The target is a Spo0E family aspartyl-phosphate phosphatase from Cyanophyceae.

Target sequence: MMRICEIVQQTLKTGYLSIESENQLRLLLQTTKYQLEDLKAFMQLQQSAMTGAVIQESRELRHCVKH

Starting antibody Fv, with heavy (H:) and light (L:) chains each numbered sequentially: VH: EVQLVQSGAEVKKPGSSVKVSCKASGGIFRDYTISWVRQAPGQGLEWMGGIDINDGTANYAQKFQGRVTITADESTSTAYMELSSLRSEDTAVYYCARSPWDILDTDEKSYSWGQGTLVTVSS VL: NFMLTQPHSVSESPGKTVTISCTRSSGGSISPYLYWYQQRPGSAPTTVIYRLFNRPSGVPDRFSGSIDSSSNSASLTISGLKTEDEADYYCQSDDFIRQLKVFGGGTKLTVL

Here is the predicted structure of the unmutated complex.
Amino acid sequence: MMRICEIVQQTLKTGYLSIESENQLRLLLQTTKYQLEDLKAFMQLQQSAMTGAVIQESRELRHCVKH
Amino acid sequence: EVQLVQSGAEVKKPGSSVKVSCKASGGIFRDYTISWVRQAPGQGLEWMGGIDINDGTANYAQKFQGRVTITADESTSTAYMELSSLRSEDTAVYYCARSPWDILDTDEKSYSWGQGTLVTVSS
Amino acid sequence: NFMLTQPHSVSESPGKTVTISCTRSSGGSISPYLYWYQQRPGSAPTTVIYRLFNRPSGVPDRFSGSIDSSSNSASLTISGLKTEDEADYYCQSDDFIRQLKVFGGGTKLTVL
């Protein structure tokens, strides 16, 4: 399983956070004793999502798929 | 902006049920997760359960499993919490609150609270 | 599965600084999805910090959040205390495994 910082680095390169990667982050953030490097990386991802540099698949699907 | 308005106070007898409503305005209701939180007199906040409006999935705290039902009506932008088999210890203020559904929530307004609904259970 | 522990009460004088801790029990790290609520007597809670560090619009910058990995805790710090800050304060975090929300027991802040 990838570390939080590795998932973040991959996401920042692509500009896209898949549902699969988002679910991995949810698990890692709650169940592991992650390092300072991992927390800093996660905060970078939060900021990139806030600025629009990263697009979340989950958010896109929720807004596009409506009945 | 995002506002949550709850139904009025209720006085109930032991053994009966209560259904509290929470009407949301502002934003897109499908984007909401609505939690229900109660507070007995002089006590702290206690999460009862919540519902993701988008897919209708409800989750409940174990303490309330089997007595609480949380639902939503998208056409009226209203969430409901029904608590059955009421006892005197269910006397509390019941709050609804919006919370985020995603781990990268960028909207500060995802944390809005309703005004509270006092439910008094007495014989 | 986890609990959040807060001190029952704290007190401090106007103009001073107070810190309220929120400690996660064993089994994992303090989550970035930790929130602080202020509740005045007779009123609904209001959010003063979301996602560990962020202030909603309208919350004074004398309110701040922090994390201490060594103690597995988050903290709310209020500087330049005012009498209007006298309230109950709750931390809350998500349990993504069980799809639950976990509240701390609350801390009564008295401004003397």

Every structure and binding outcome here is a prediction from a computed model of the interface, not a measurement.

## Trial 1: L:Y33F

What happens when L:Y33F removes the hydroxyl from a tyrosine in CDR-L1?

Prediction: The substitution is expected to help, and it is carried forward. Both rings lie against target Leu29 and Phe42, a nonpolar patch that may suit phenylalanine because there is no polar group to bury. Elsewhere, H:Ile103 loses contact with target Leu25.

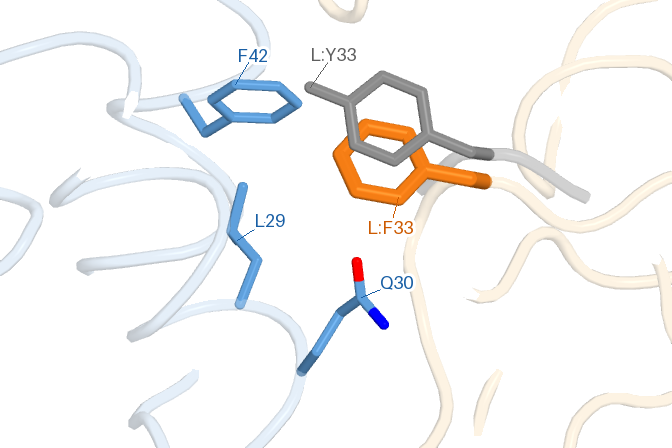
L:Y33F near target Leu29, Gln30 and Phe42, with the old side chain gray, the new one orange and target residues blue. Throughout, dashed lines are the polar contacts of just the one model drawn; the text follows the consensus of the predictions, so the two can differ.

## Trial 2: H:I103W

Is there room in CDR-H3 for the much larger side chain of H:I103W?

Prediction: Binding is expected to stay about level with the best design so far, so isoleucine remains. H:Ile103 contacts target Glu22, Arg26 and Phe42, and its backbone hydrogen-bonds to Gln46. Tryptophan gives up that bond, forms one to Glu22 and also reaches Leu25 and Leu29. Its neighbor H:Leu104, however, loses target Leu17, Leu45 and Gln46, so gains and losses may cancel.

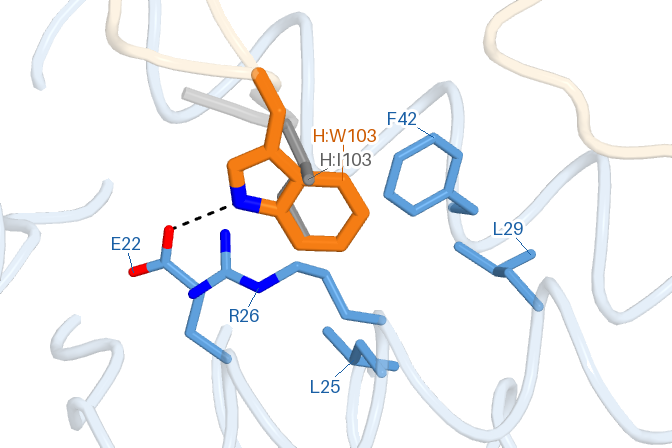
H:I103W with target Glu22, Leu25, Arg26, Leu29 and Phe42.

## Trial 3: L:F96L

How does CDR-L3 respond when L:F96L trades an aromatic ring for a branched side chain?

Prediction: This variant is predicted to bind better and becomes the best design so far. Leucine keeps the contact with target Arg26 and the backbone hydrogen bond to Gln30, while its packing shifts from Gln30 to Leu29. That nonpolar pairing may explain the gain, although some contacts disappear, including that of L:Phe33 with the same leucine.

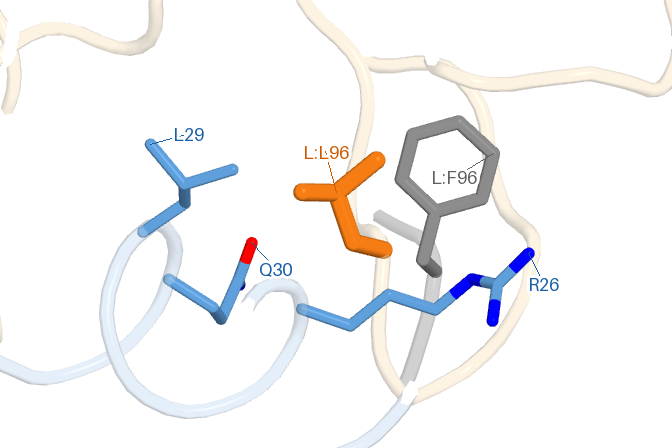
L:F96L beside target Arg26, Leu29 and Gln30.

## Trial 4: H:D107E

Does it matter if H:D107E lengthens an acidic side chain in CDR-H3?

Prediction: Little change in binding is expected, and the substitution is left out. Aspartate only grazes target Met50, whereas glutamate rests against it, and L:Phe2 gains contact with target Gln30. A charged group probably earns little from meeting a nonpolar methionine.

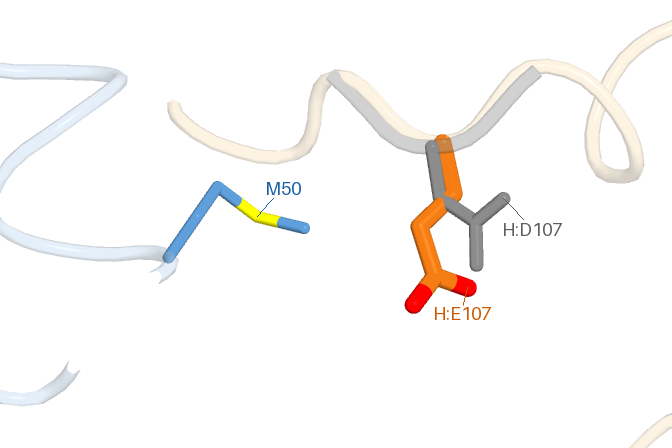
H:D107E next to target Met50.

## Trial 5: H:W101Y

What follows when H:W101Y puts a smaller aromatic residue into CDR-H3?

Prediction: By the model, this variant is less likely to bind than the best design so far, and it is set aside. Tryptophan spreads across target Ser58, Arg59 and Arg62. Tyrosine engages only Arg59, and its new hydrogen bond there apparently does not make up for the change.

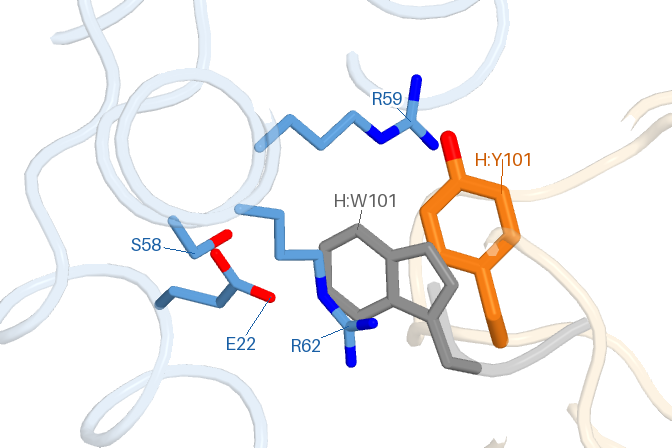
H:W101Y among target Glu22, Ser58, Arg59 and Arg62.

## Trial 6: H:D102E

With the charge unchanged, what does the extra carbon of H:D102E do in CDR-H3?

Prediction: It is expected to hurt, so aspartate stays. H:Asp102 sits near the like charge of target Glu22, hydrogen-bonds to Gln56 and forms a salt bridge with Arg59. Glutamate keeps the bridge but touches Gln56 without the hydrogen bond. Although new contacts appear elsewhere, H:Ile103 and H:Thr106 both let go of target Gln46, suggesting that the longer side chain shifts the loop.

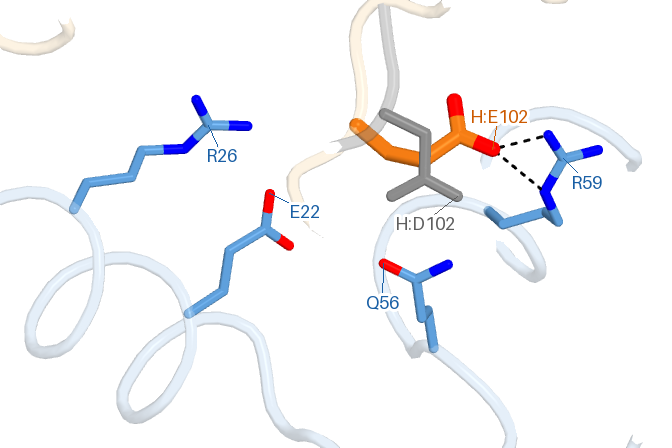
H:D102E with target Glu22, Arg26, Gln56 and Arg59.

## Trial 7: H:D105M

What if H:D105M replaces a CDR-H3 charge with a flexible, nonpolar side chain?

Prediction: The variant is predicted to bind about as well as the best design so far and is not adopted. Aspartate just brushes target Met50, while methionine settles against Ala49, Met50 and Arg59. H:Thr106 loses target Gln46, which may offset the added packing.

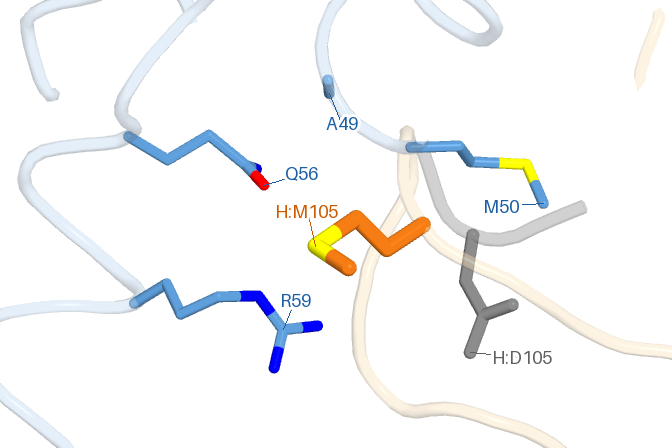
H:D105M near target Ala49, Met50, Gln56 and Arg59.

## Trial 8: H:R30K

Does the kind of positive residue in CDR-H1 matter, as tested by H:R30K?

Prediction: The swap is expected to neither help nor hurt, and arginine is retained. Either side chain makes only glancing contact with target Arg62, so there seems to be little at stake.

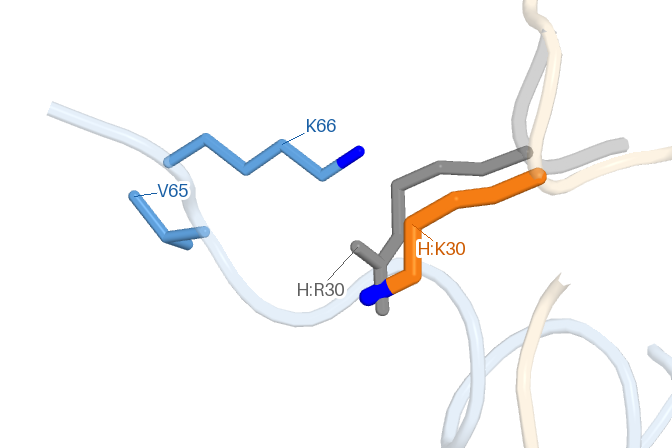
H:R30K with target Val65 and Lys66.

## Trial 9: H:I103N

How does CDR-H3 fare when H:I103N introduces a polar side chain of similar size?

Prediction: The variant is predicted to bind far worse and is dropped. Isoleucine fits against target Glu22, Arg26 and Phe42, but asparagine merely skims Arg26 and lacks the backbone bond to Gln46. H:Leu104 also loses target Leu45 and Ala49. The Phe42 ring and the carbon stretches of the charged target residues probably need a nonpolar partner.

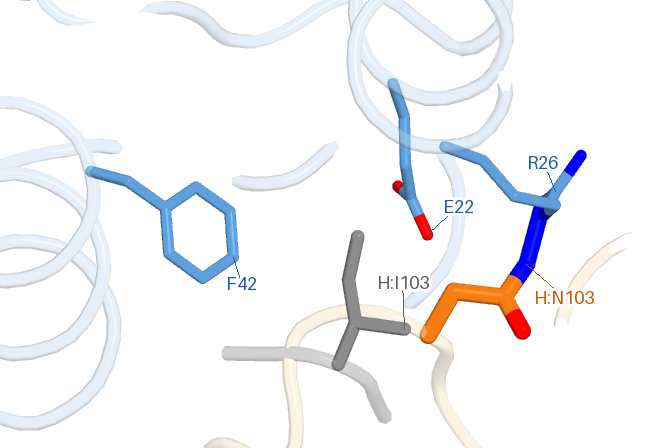
H:I103N beside target Glu22, Arg26 and Phe42.

## Trial 10: H:I103S

What about a small, hydroxyl-bearing residue at the same position, H:I103S?

Prediction: The model makes this variant much less likely to bind, so isoleucine stays. Serine hydrogen-bonds to target Glu22 but supplies none of isoleucine's packing, and H:Leu104 parts from target Gln46 and Ala49. Since tryptophan is tolerated while asparagine and serine are costly, the position appears to need nonpolar bulk.

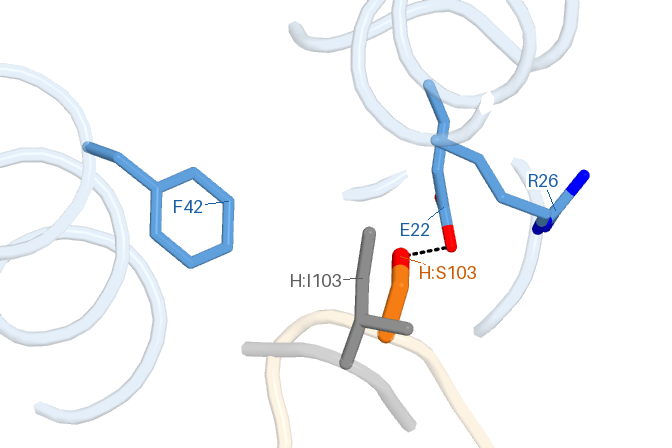
H:I103S facing target Glu22, Arg26 and Phe42.

## Trial 11: H:W101T

What is the effect of H:W101T, which exchanges the CDR-H3 tryptophan for a small, branched, polar residue?

Prediction: The substitution is expected to hurt and is not kept. Threonine has no lasting contact with the target, so tryptophan's packing against Ser58, Arg59 and Arg62 goes unreplaced. H:Ile103 also loses target Arg26, and a contact regained between H:Leu104 and target Leu17 seems too little to compensate.

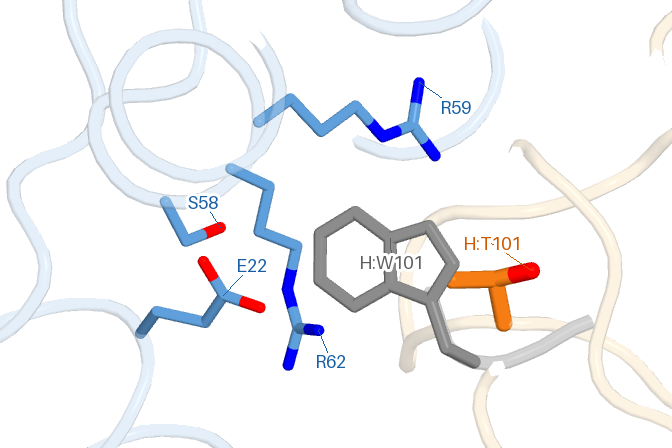
H:W101T near target Glu22, Ser58, Arg59 and Arg62.

## Trial 12: H:W101I

What happens with a branched, nonpolar residue in that place, H:W101I?

Prediction: This variant is more likely to bind, by the model, and becomes the best design so far. Isoleucine gives up tryptophan's broad packing and only grazes target Arg26 and Arg62. Around it the interface rearranges: H:Asp31 gains a salt bridge to target Arg62 and a hydrogen bond to His63, and H:Arg30 settles against Arg62. The salt bridges from H:Asp52 to target Arg62 and from H:Asp102 to target Arg59 disappear, as does the backbone bond from H:Ile103 to target Gln46.

The direct contacts do not explain the gain. Isoleucine may favor an arrangement that engages CDR-H1 in a way that tyrosine and threonine do not.

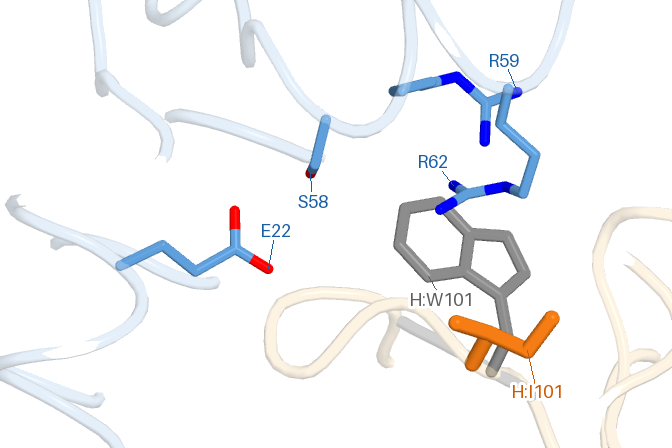
H:W101I with target Glu22, Ser58, Arg59 and Arg62.

## Trial 13: L:L96R

How does a positive charge sit in CDR-L3 after L:L96R?

Prediction: Binding is predicted to be worse than for the best design so far, and leucine remains. Arginine still touches target Arg26 but loses the packing with Leu29 and the backbone hydrogen bond to Gln30. Unlike phenylalanine or leucine, it also brings a like charge toward Arg26, which may add to the cost.

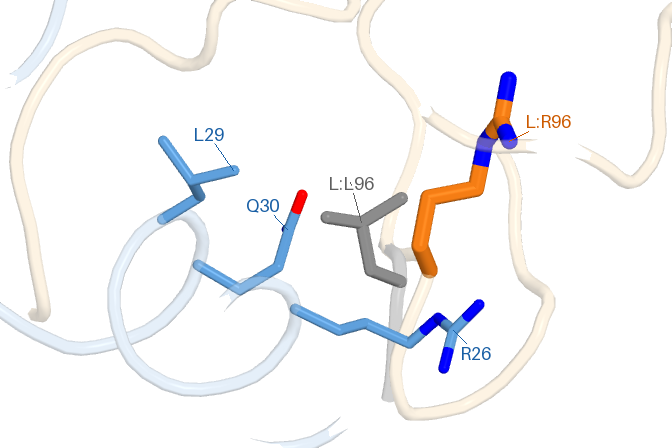
L:L96R beside target Arg26, Leu29 and Gln30.

## Trial 14: L:Q99R

What does an arginine do farther along CDR-L3, in L:Q99R?

Prediction: The modelled chance of binding hardly moves, so glutamine stays. Neither residue makes sustained contact with the target, which probably explains the indifference.

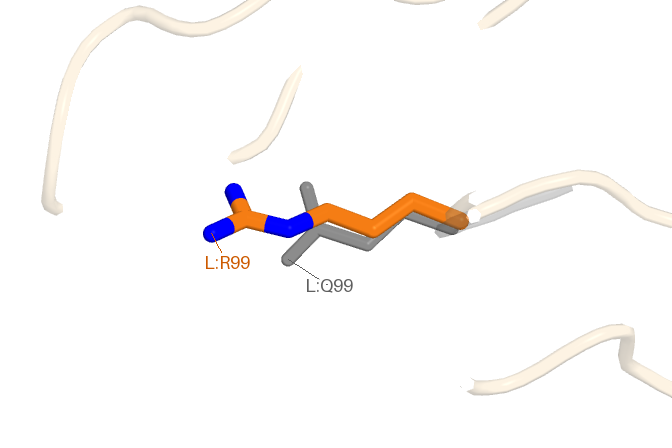
L:Q99R, with no target residue near enough to be drawn.

## Trial 15: H:L104K

What comes of H:L104K, which puts a long, charged side chain in place of a CDR-H3 leucine?

Prediction: It is expected to hurt a great deal and is discarded. Leucine nestles among target Phe42, Leu45, Gln46, Ala49 and Gln56, whereas lysine reaches only Ala49 and Met50. H:Asp31 also trades its bonds to target Arg62 and His63 for a salt bridge with Arg59. Burying a charge in leucine's largely nonpolar site is probably too costly.

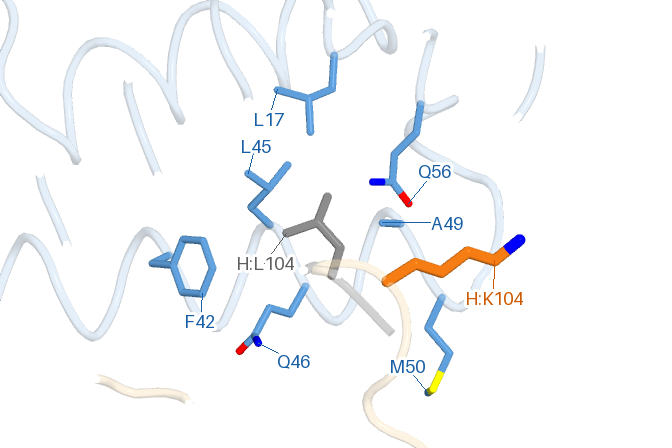
H:L104K among target Leu17, Phe42, Leu45, Gln46, Ala49, Met50 and Gln56.

## Trial 16: L:G27Q

Does giving a CDR-L1 glycine a side chain, through L:G27Q, make a difference?

Prediction: Binding is expected to be much the same, and glycine is kept. Neither residue holds a contact with the target. L:Ser29 loses its backbone hydrogen bond with target Thr32, and H:Arg30 comes near the like charge of target Lys66, with little apparent effect.

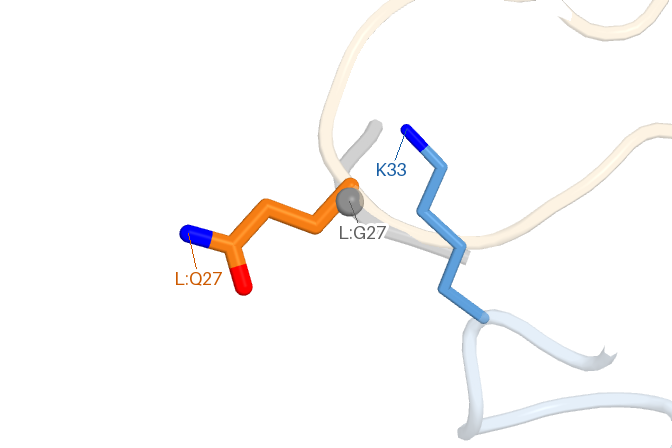
L:G27Q with target Lys33.

## The overall best design

The best design combines L:Y33F, L:F96L and H:W101I. It is predicted to bind far better than the start, and its interface is modelled with confidence.

Final sequence: VH: EVQLVQSGAEVKKPGSSVKVSCKASGGIFRDYTISWVRQAPGQGLEWMGGIDINDGTANYAQKFQGRVTITADESTSTAYMELSSLRSEDTAVYYCARSPIDILDTDEKSYSWGQGTLVTVSS VL: NFMLTQPHSVSESPGKTVTISCTRSSGGSISPFLYWYQQRPGSAPTTVIYRLFNRPSGVPDRFSGSIDSSSNSASLTISGLKTEDEADYYCQSDDLIRQLKVFGGGTKLTVL

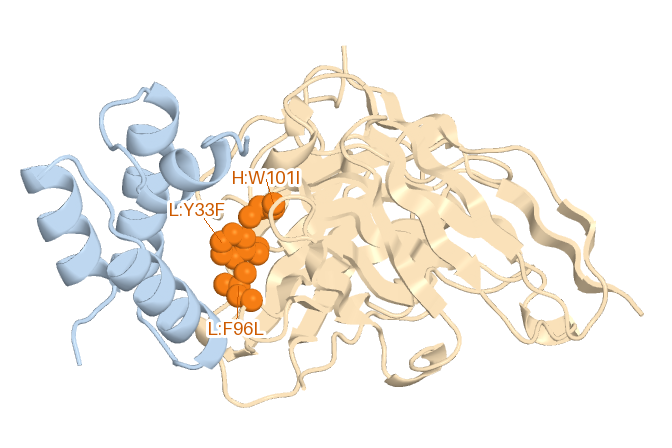
The whole final complex, with the target pale blue, the binder pale orange and the side chains that differ from the start as orange spheres.

## What this target wants

The predictions favor a nonpolar center in CDR-H3. H:Ile103 supplies bulk against target Glu22, Arg26 and Phe42, while H:Leu104 fills the site around target Phe42, Leu45 and Ala49. Beside them, the short H:Asp102, which hydrogen-bonds to target Gln56, is preferred to glutamate. At H:101, isoleucine is favored over tryptophan, tyrosine and threonine, perhaps indirectly through the contacts of H:Asp31 with target Arg62 and His63.

In the light chain, the predictions favor nonpolar residues around target Leu29: L:Phe33, which also meets target Phe42, and L:Leu96, which also meets target Arg26 and bonds through its backbone to Gln30.

The changes most worth avoiding, by the model, are small polar residues at H:103 and lysine at H:104, with arginine at L:96 a lesser liability. Extra contact with target Met50 from H:105 or H:107 is expected to bring little, as are the substitutions tried at the peripheral positions H:30, L:27 and L:99.